The target is a bacterial protein containing an SCP2 sterol-binding domain. The site is a mostly helical, largely hydrophobic patch rich in methionine, and the binder is a nanobody.

Target sequence: MRRSTTPMATQYHCTIADETIAVQLGKHEKPSITISMNESDYLDMINGKLNGQMAFMTGKLKIAGDMGLALKLQSLFKSRVGGTPATTVQQVIDGMAENFNKDASKGLNAIYQFDLA

Starting nanobody: QVQLVESGGGLVQAGGSLRLSCAASGRSFSILPGGWFRQAPGKEREFVAVVNWSDGPTDYAHSVKGRFTISRDNAKNTVYLQMNSLKPEDTAVYYCAVLVIYYGGRMALYWGQGTQVTVSS

In silico complex, binder last:
């Protein structure tokens, strides 16, 4: 099969319950919140180059569903500022379990869908 | 509840200037970003400018860079938009918007009523 020149979209979701996280590729049928961004903006946000609230206000970050969950997301993972920047979405996904802040997730039962273009 | 009071709109000739103000009021909140959007008749609302309340960066729509400046006064909970070198295509209703985080962690987006800016040729 020939390689496409069109950038591939990445869809994945995080299921958070009982102070644990499960990350799966693909689209969840009933997410609590859907977060949509271009992949480059997403990586900039993860690496601390783009503030999440600014991204939302400018339309670079689109939110569908429970907006309170978007704010909570910021506390659920360790910052990458000062560390090695992620250069692919897969690197971010591969590190999510290790970066997950279980204490901040107490009482949270939610499914975060990420739709990255 | 957060209330937004916009002012400063009006009629101005091309090349002129206006300064818009948006004062936010309410109890026990933190306003992280504040921004301006605009909507011309028959068009969708579009982003104009945003500033982070706590010391974040500013950002602008490409069409207004170098002509518009967003700023804030934290003591007054007010966001300003200085509009210079105005063009007829800047004619629109301008809306203030703020993202509010309550002490319980709940987030809400609030919009002003809008103020008309009309730029004549």
């Amino acid at each position: 099969m020939r390689r496409s020149t069109t950038p591939m979209a990445t869809q994945y979701h995080c299921t958070i319950a009982d102070e644990t996280i499960a990350v799966q590729l693909g689209k969840h049928e009933k997410p609590s919140i859907t977060i949509s961004m271009n992949e480059s903006d997403y990586l900039d946000m993860i690496n601390g180059k783009l503030n999440g609230q600014m991204a939302f206000m400018t339309g670079k970050l689109k939110i569908a569903g429970d907006m309170g969950l978007a704010l909570k997301l910021q506390s659920l993972f360790k910052s990458r500022v000062g560390g090695t920047p992620a250069t692919t979405v897969q690197q971010v996904i591969d590190g999510m379990a290790e970066n997950f802040n279980k204490d901040a997730s107490k009482g949270l039962n939610a499914i975060y869908q990420f739709d990255l273009a | 509840q957060v209330q937004l009071v916009e002012s400063g709109g009006g009629l101005v000739q091309a090349g002129g200037s206006l300064r818009l103000s948006c004062a936010a009021s309410g109890r026990s909140f933190s306003i992280l970003p504040g921004g301006w959007f605009r909507q011309a008749p028959g068009k969708e609302r579009e982003f104009v400018a945003v500033v982070n309340w706590s010391d974040g960066p500013t950002d602008y729509a490409h069409s207004v860079k170098g002509r518009f400046t967003i700023s804030r006064d934290n003591a007054k909970n007010t966001v300003y938009l200085q509009m210079n070198s105005l063009k007829p295509e800047d004619t629109a209703v301008y809306y203030c918007a703020v993202l509010v985080i309550y002490y319980g962690g709940r987030m809400a987006l609030y919009w002003g009523q809008g103020t008309q800016v009309t730029v004549s040729s």

Numbering runs sequentially along each chain, without an antibody scheme. The target presents Q53, M54, F56, M57, T58, M67, G68, A70, L71 and K72 on helices, and N51 and K60 on loops. Every structure and binding outcome here is computed, not measured. Each step makes replacements in the nanobody and is compared with the reference, the best design so far.

We begin in CDR1, where P33 rests against target Q53 and M57. Is P33V an improvement or a regression in predicted binding?

Prediction: A large improvement, and it becomes the reference. V33 keeps both partners and adds target M54. Nanobody L99 gains target M57, while V50 loses it and I101 eases off target L71. A small branched side chain probably fits well between the methionines.

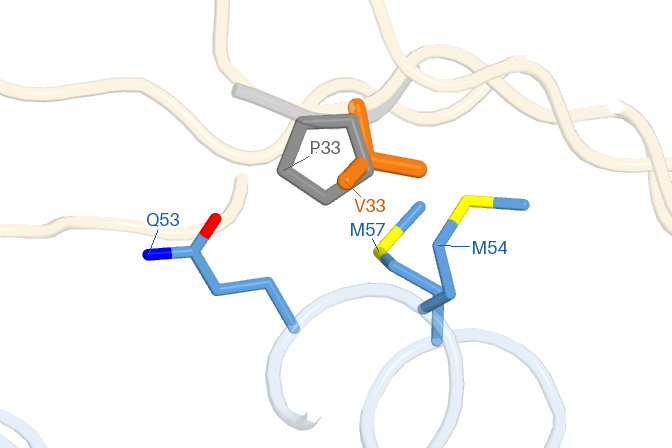
P33V beside target Q53, M54 and M57, with the old side chain gray, the new one orange and target residues blue. Dashes in these pictures mark polar contacts in a single prediction; a bond that most other predictions lack is treated as absent in the text.

In CDR2, N52 lies against target M54, and D59 forms a salt bridge with target K60. Do N52R and D59R together impair modelled binding?

Prediction: Yes, severely. Both arginines lie against target M54, and the salt bridge is gone. Placing positive charge near a lysine is a plausible cause, though the two replacements cannot be separated.

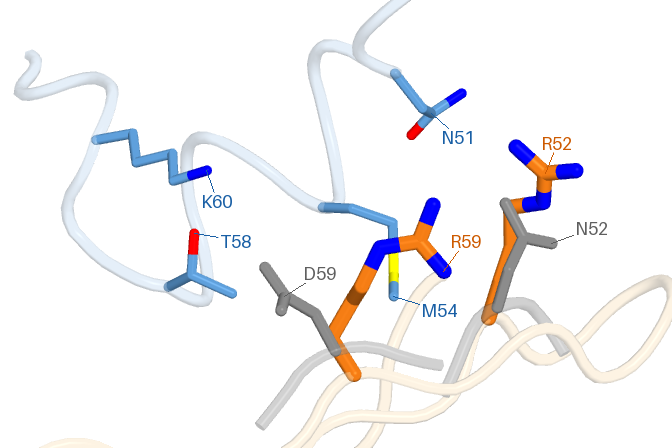
N52R and D59R with target N51, M54, T58 and K60.

V51 in CDR2 only grazes target M54, as I101 in CDR3 does target L71. Would you say V51I with I101V hurts or helps?

Prediction: Neither, so the reference stands. Both contacts stay marginal, which may be why a carbon more or less matters little.

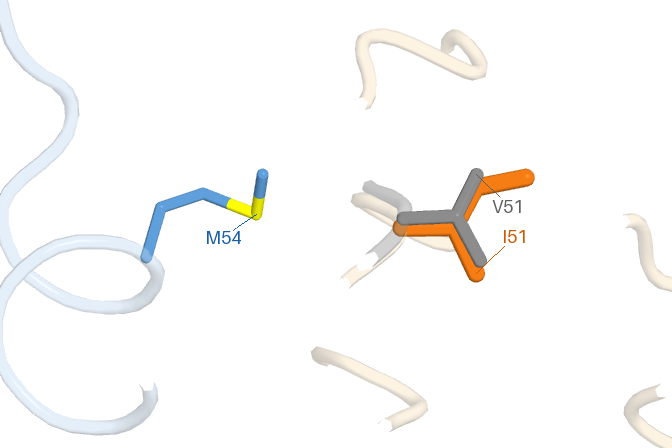
V51I near target M54.

L109 in CDR3 sits against target M57. Does L109F compromise recognition of the target?

Prediction: Yes, recognition suffers. F109 keeps target M57 and also reaches F56, so the contacts do not explain the loss. Touching more of the target need not mean fitting it better.

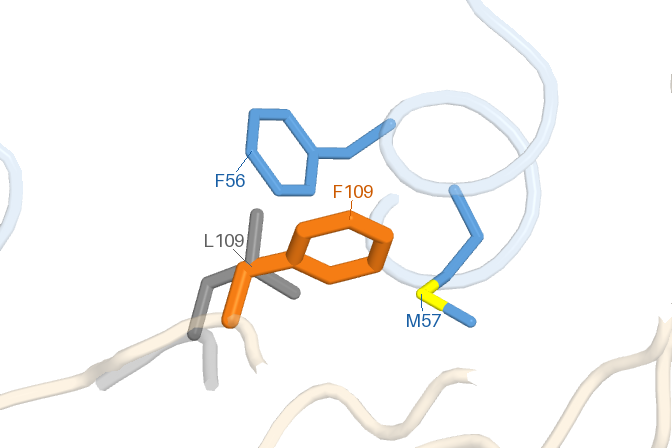
L109F with target F56 and M57.

Return to V33, nestled among target Q53, M54 and M57. Is V33H an advance or a setback?

Prediction: A large setback. No reliable bound arrangement emerges. Histidine is bigger and more polar than valine or proline, and probably suits this close, greasy space poorly.

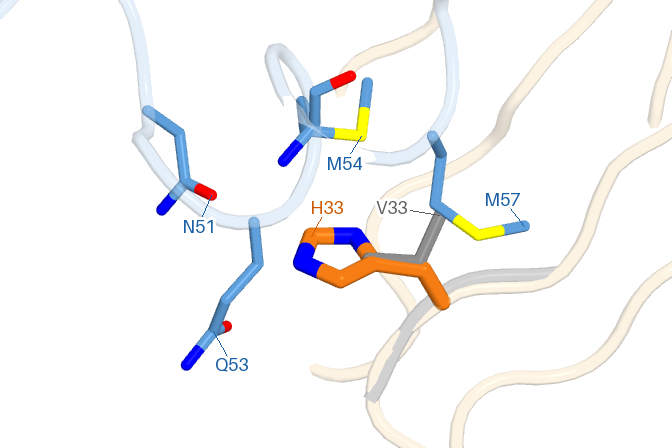
V33H laid onto the earlier design's pose, with target N51, Q53, M54 and M57.

L99 in CDR3 contacts target Q53, F56 and M57, while I101 skims target L71. Does combining L99M and I101S impair expected binding?

Prediction: Yes, it is weaker. M99 keeps the same partners, but S101 makes no lasting contact. Either methionine's flexibility or the loss of nonpolar surface at 101 could be responsible.

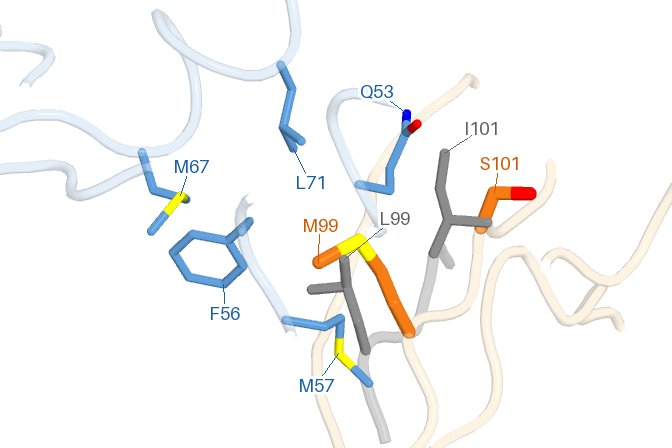
L99M and I101S with target Q53, F56, M57, M67 and L71.

G35 in CDR1 lies just within reach of target M57, and V50 in CDR2 presses on target M54 and T58. Does G35L with V50L help or hurt?

Prediction: It hurts badly, leaving the complex without a dependable pose. Both replacements add bulk, so crowding is a reasonable guess.

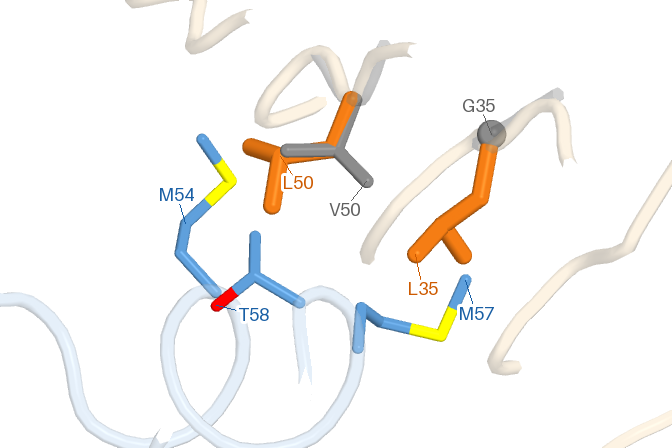
G35L and V50L laid onto the earlier design's pose, with target M54, M57 and T58.

Now take G35 alone, with its faint touch on target M57. Does G35Y compromise recognition?

Prediction: Yes, greatly, and the nanobody's placement is again uncertain. This time position 35 is isolated. Both variants tried there are consistent with too little room for a large side chain.

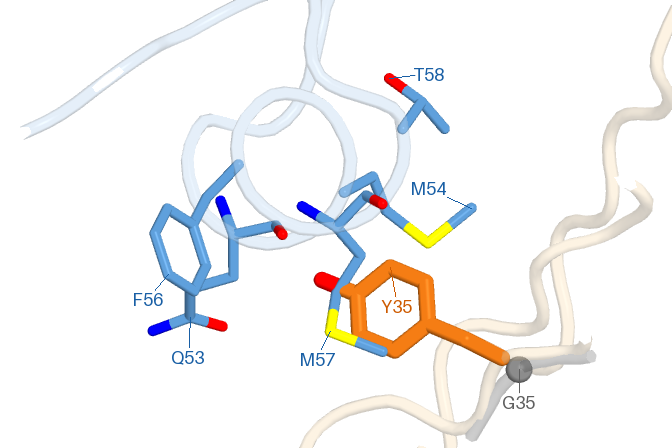
G35Y laid onto the earlier design's pose, with target Q53, M54, F56, M57 and T58.

A97, at the base of CDR3, also brushes target M57. Is A97M better or worse than the reference?

Prediction: Far worse, with no trustworthy pose. A light contact need not signal empty space, and the longer chain may crowd the interface or the nanobody itself.

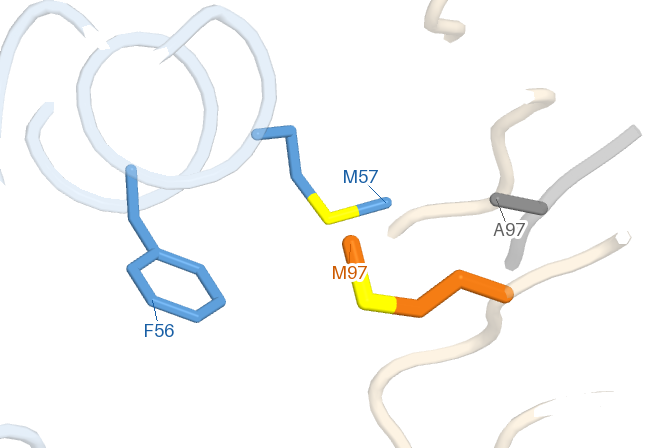
A97M near target F56 and M57.

D59 pairs with target K60, and L99 spans target Q53, F56 and M57. Do D59V and L99V impair predicted binding?

Prediction: Yes, sharply. V59 meets target T58 but cannot form the salt bridge. V99 only skims target Q53 and M57, and nanobody L109 loses target M57 too. Lost charge pairing and lost reach may both contribute.

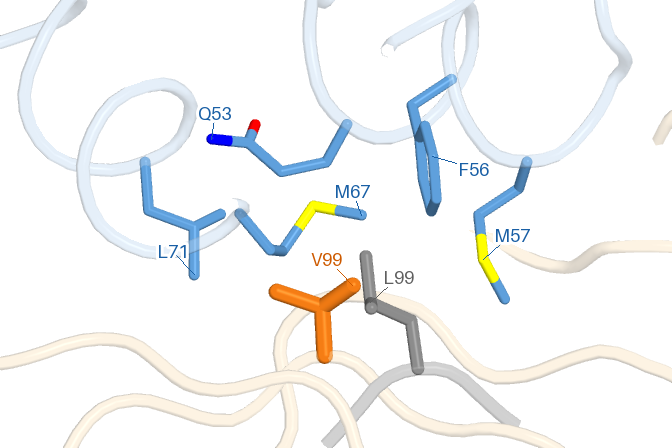
L99V with target Q53, F56, M57, M67 and L71.

Nanobody P57 in CDR2 makes glancing contact with target M54, as G105 in CDR3 does with target L71. Do P57T and G105Y hurt or help?

Prediction: They help, and both enter the reference. T57 and Y105 still touch those same partners only lightly, so the contacts neither explain the gain nor show which replacement supplies it.

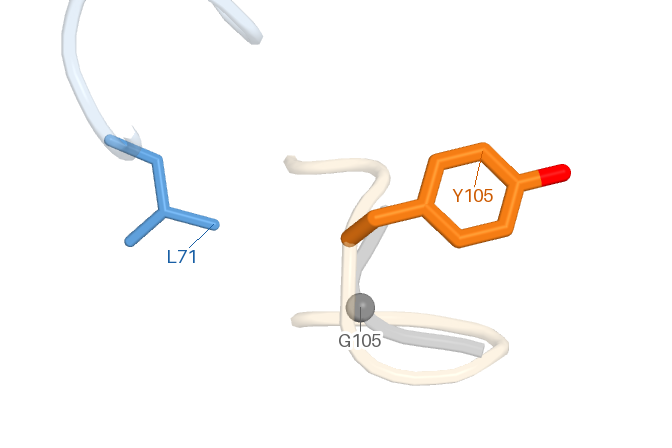
G105Y near target L71.

Consider again D59, paired with target K60, and L99, against target Q53, F56 and M57. Do D59W and L99W compromise recognition?

Prediction: Yes, heavily. No convincing complex forms in the model. The acidic group is removed and two bulky rings arrive, and either change could disrupt the fit.

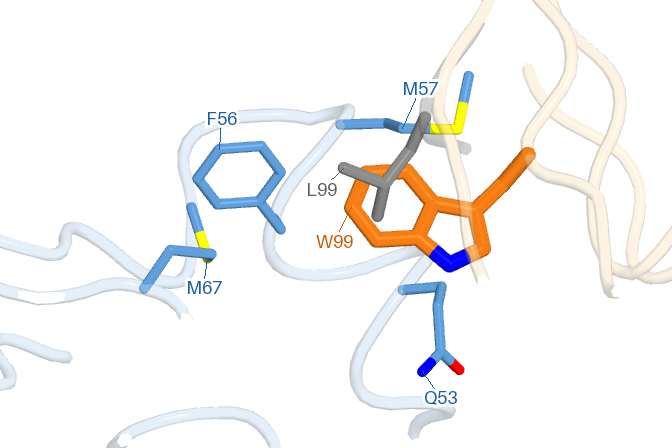
L99W with target Q53, F56, M57 and M67.

L32 in CDR1 now just brushes target Q53, and nanobody T57 just brushes target M54. Is L32T with T57M an improvement or a regression?

Prediction: Neither; it performs on par, and the reference is unchanged. The new side chains remain at the fringe, where the chemistry seems to matter less.

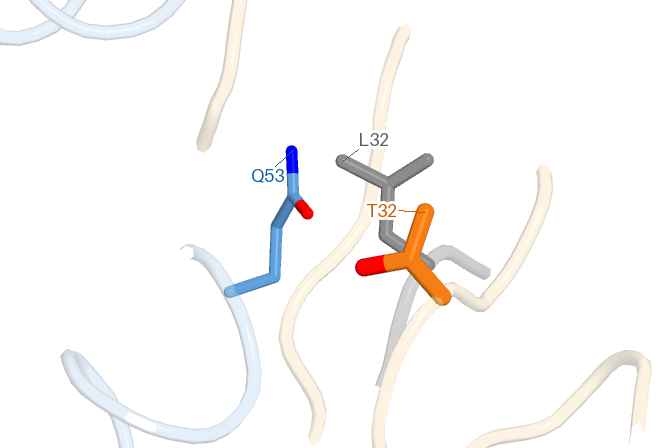
L32T near target Q53.

G34 in CDR1 grazes target M57, while I101 rests on target L71 in the present reference. Do G34A and I101R impair modelled binding?

Prediction: No, it improves, and both are carried forward. A34 still only grazes target M57, R101 lies on target L71, and nanobody Y105 now settles against target L71 and K72. Arginine's carbon stem can cover a leucine, and alanine may steady the backbone, but neither replacement is tested alone.

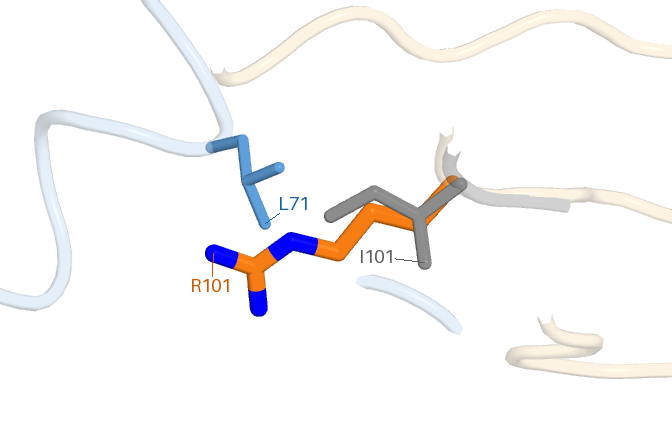
I101R beside target L71.

V50 bears on target M54 and T58, and L99 on target Q53, F56 and M57. Would V50I with L99G help or hurt?

Prediction: It hurts greatly, and the pose becomes unreliable. Glycine strips away a central hydrophobic side chain, which seems the likelier cause, although the larger I50 may add strain.

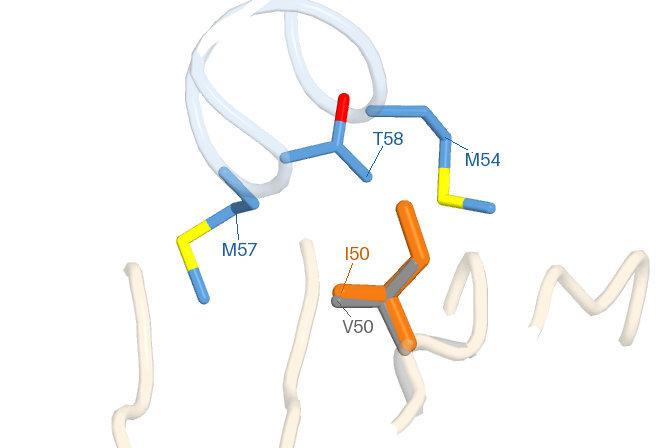
V50I laid onto the earlier design's pose, with target M54, M57 and T58.

Nanobody T57 lightly touches target M54, while Y105 lies across target L71 and K72. Do T57A and Y105G compromise recognition?

Prediction: Yes, recognition declines. A57 keeps the faint contact, but G105 loses target K72 and hardly reaches L71. The missing ring is the likelier explanation, since position 57 stays peripheral in every variant, though that remains an inference.

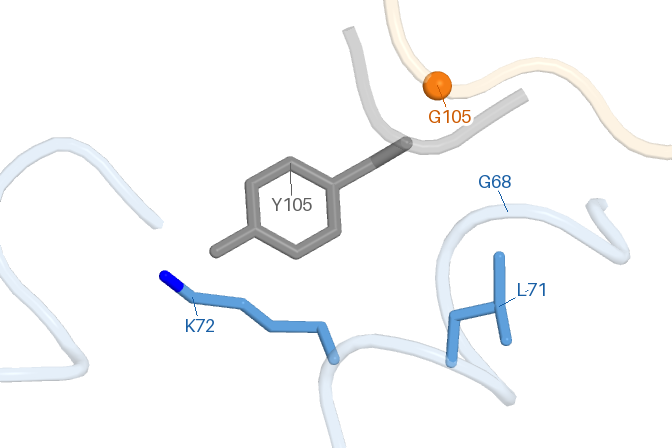
Y105G with target G68, L71 and K72.

The best design overall carries P33V, G34A, P57T, I101R and G105Y. It is predicted to bind far better than the start, with a confidently modelled interface.

Final nanobody: QVQLVESGGGLVQAGGSLRLSCAASGRSFSILVAGWFRQAPGKEREFVAVVNWSDGTTDYAHSVKGRFTISRDNAKNTVYLQMNSLKPEDTAVYYCAVLVRYYGYRMALYWGQGTQVTVSS

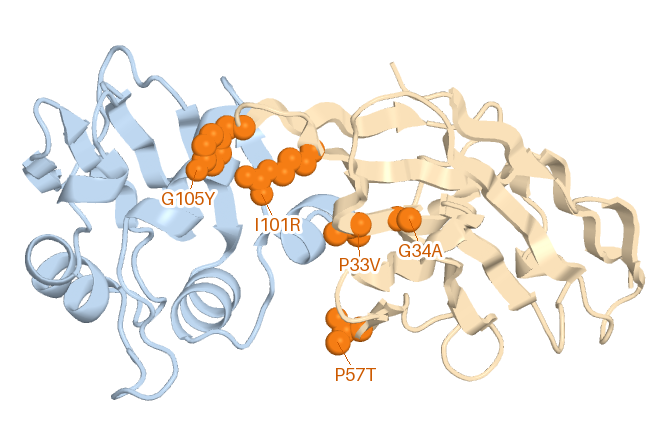
The whole final complex, with the target pale blue, the nanobody pale orange and side chains that differ from the start as orange spheres.

What, then, does this target want? The predictions favor close hydrophobic packing around its M54, F56 and M57. On the nanobody, that means a small branched valine at 33, the clearest single gain, and leucine at 99 and 109. V50 and N52 cover target M54, while framework F37 and F47 meet target M57 and T58, respectively.

Around that core, the predictions favor keeping acidic D59 opposite target K60, and covering target L71 with the long side chains of R101 and M107 and the ring of Y105. Nanobody positions 32, 51 and 57 appear more forgiving.

The predictions argue against large side chains at nanobody positions 35 and 97, histidine at 33 and phenylalanine at 109. Every variant that alters V50, D59 or L99 also fares worse, though always with a second replacement, so the case for keeping each is less direct.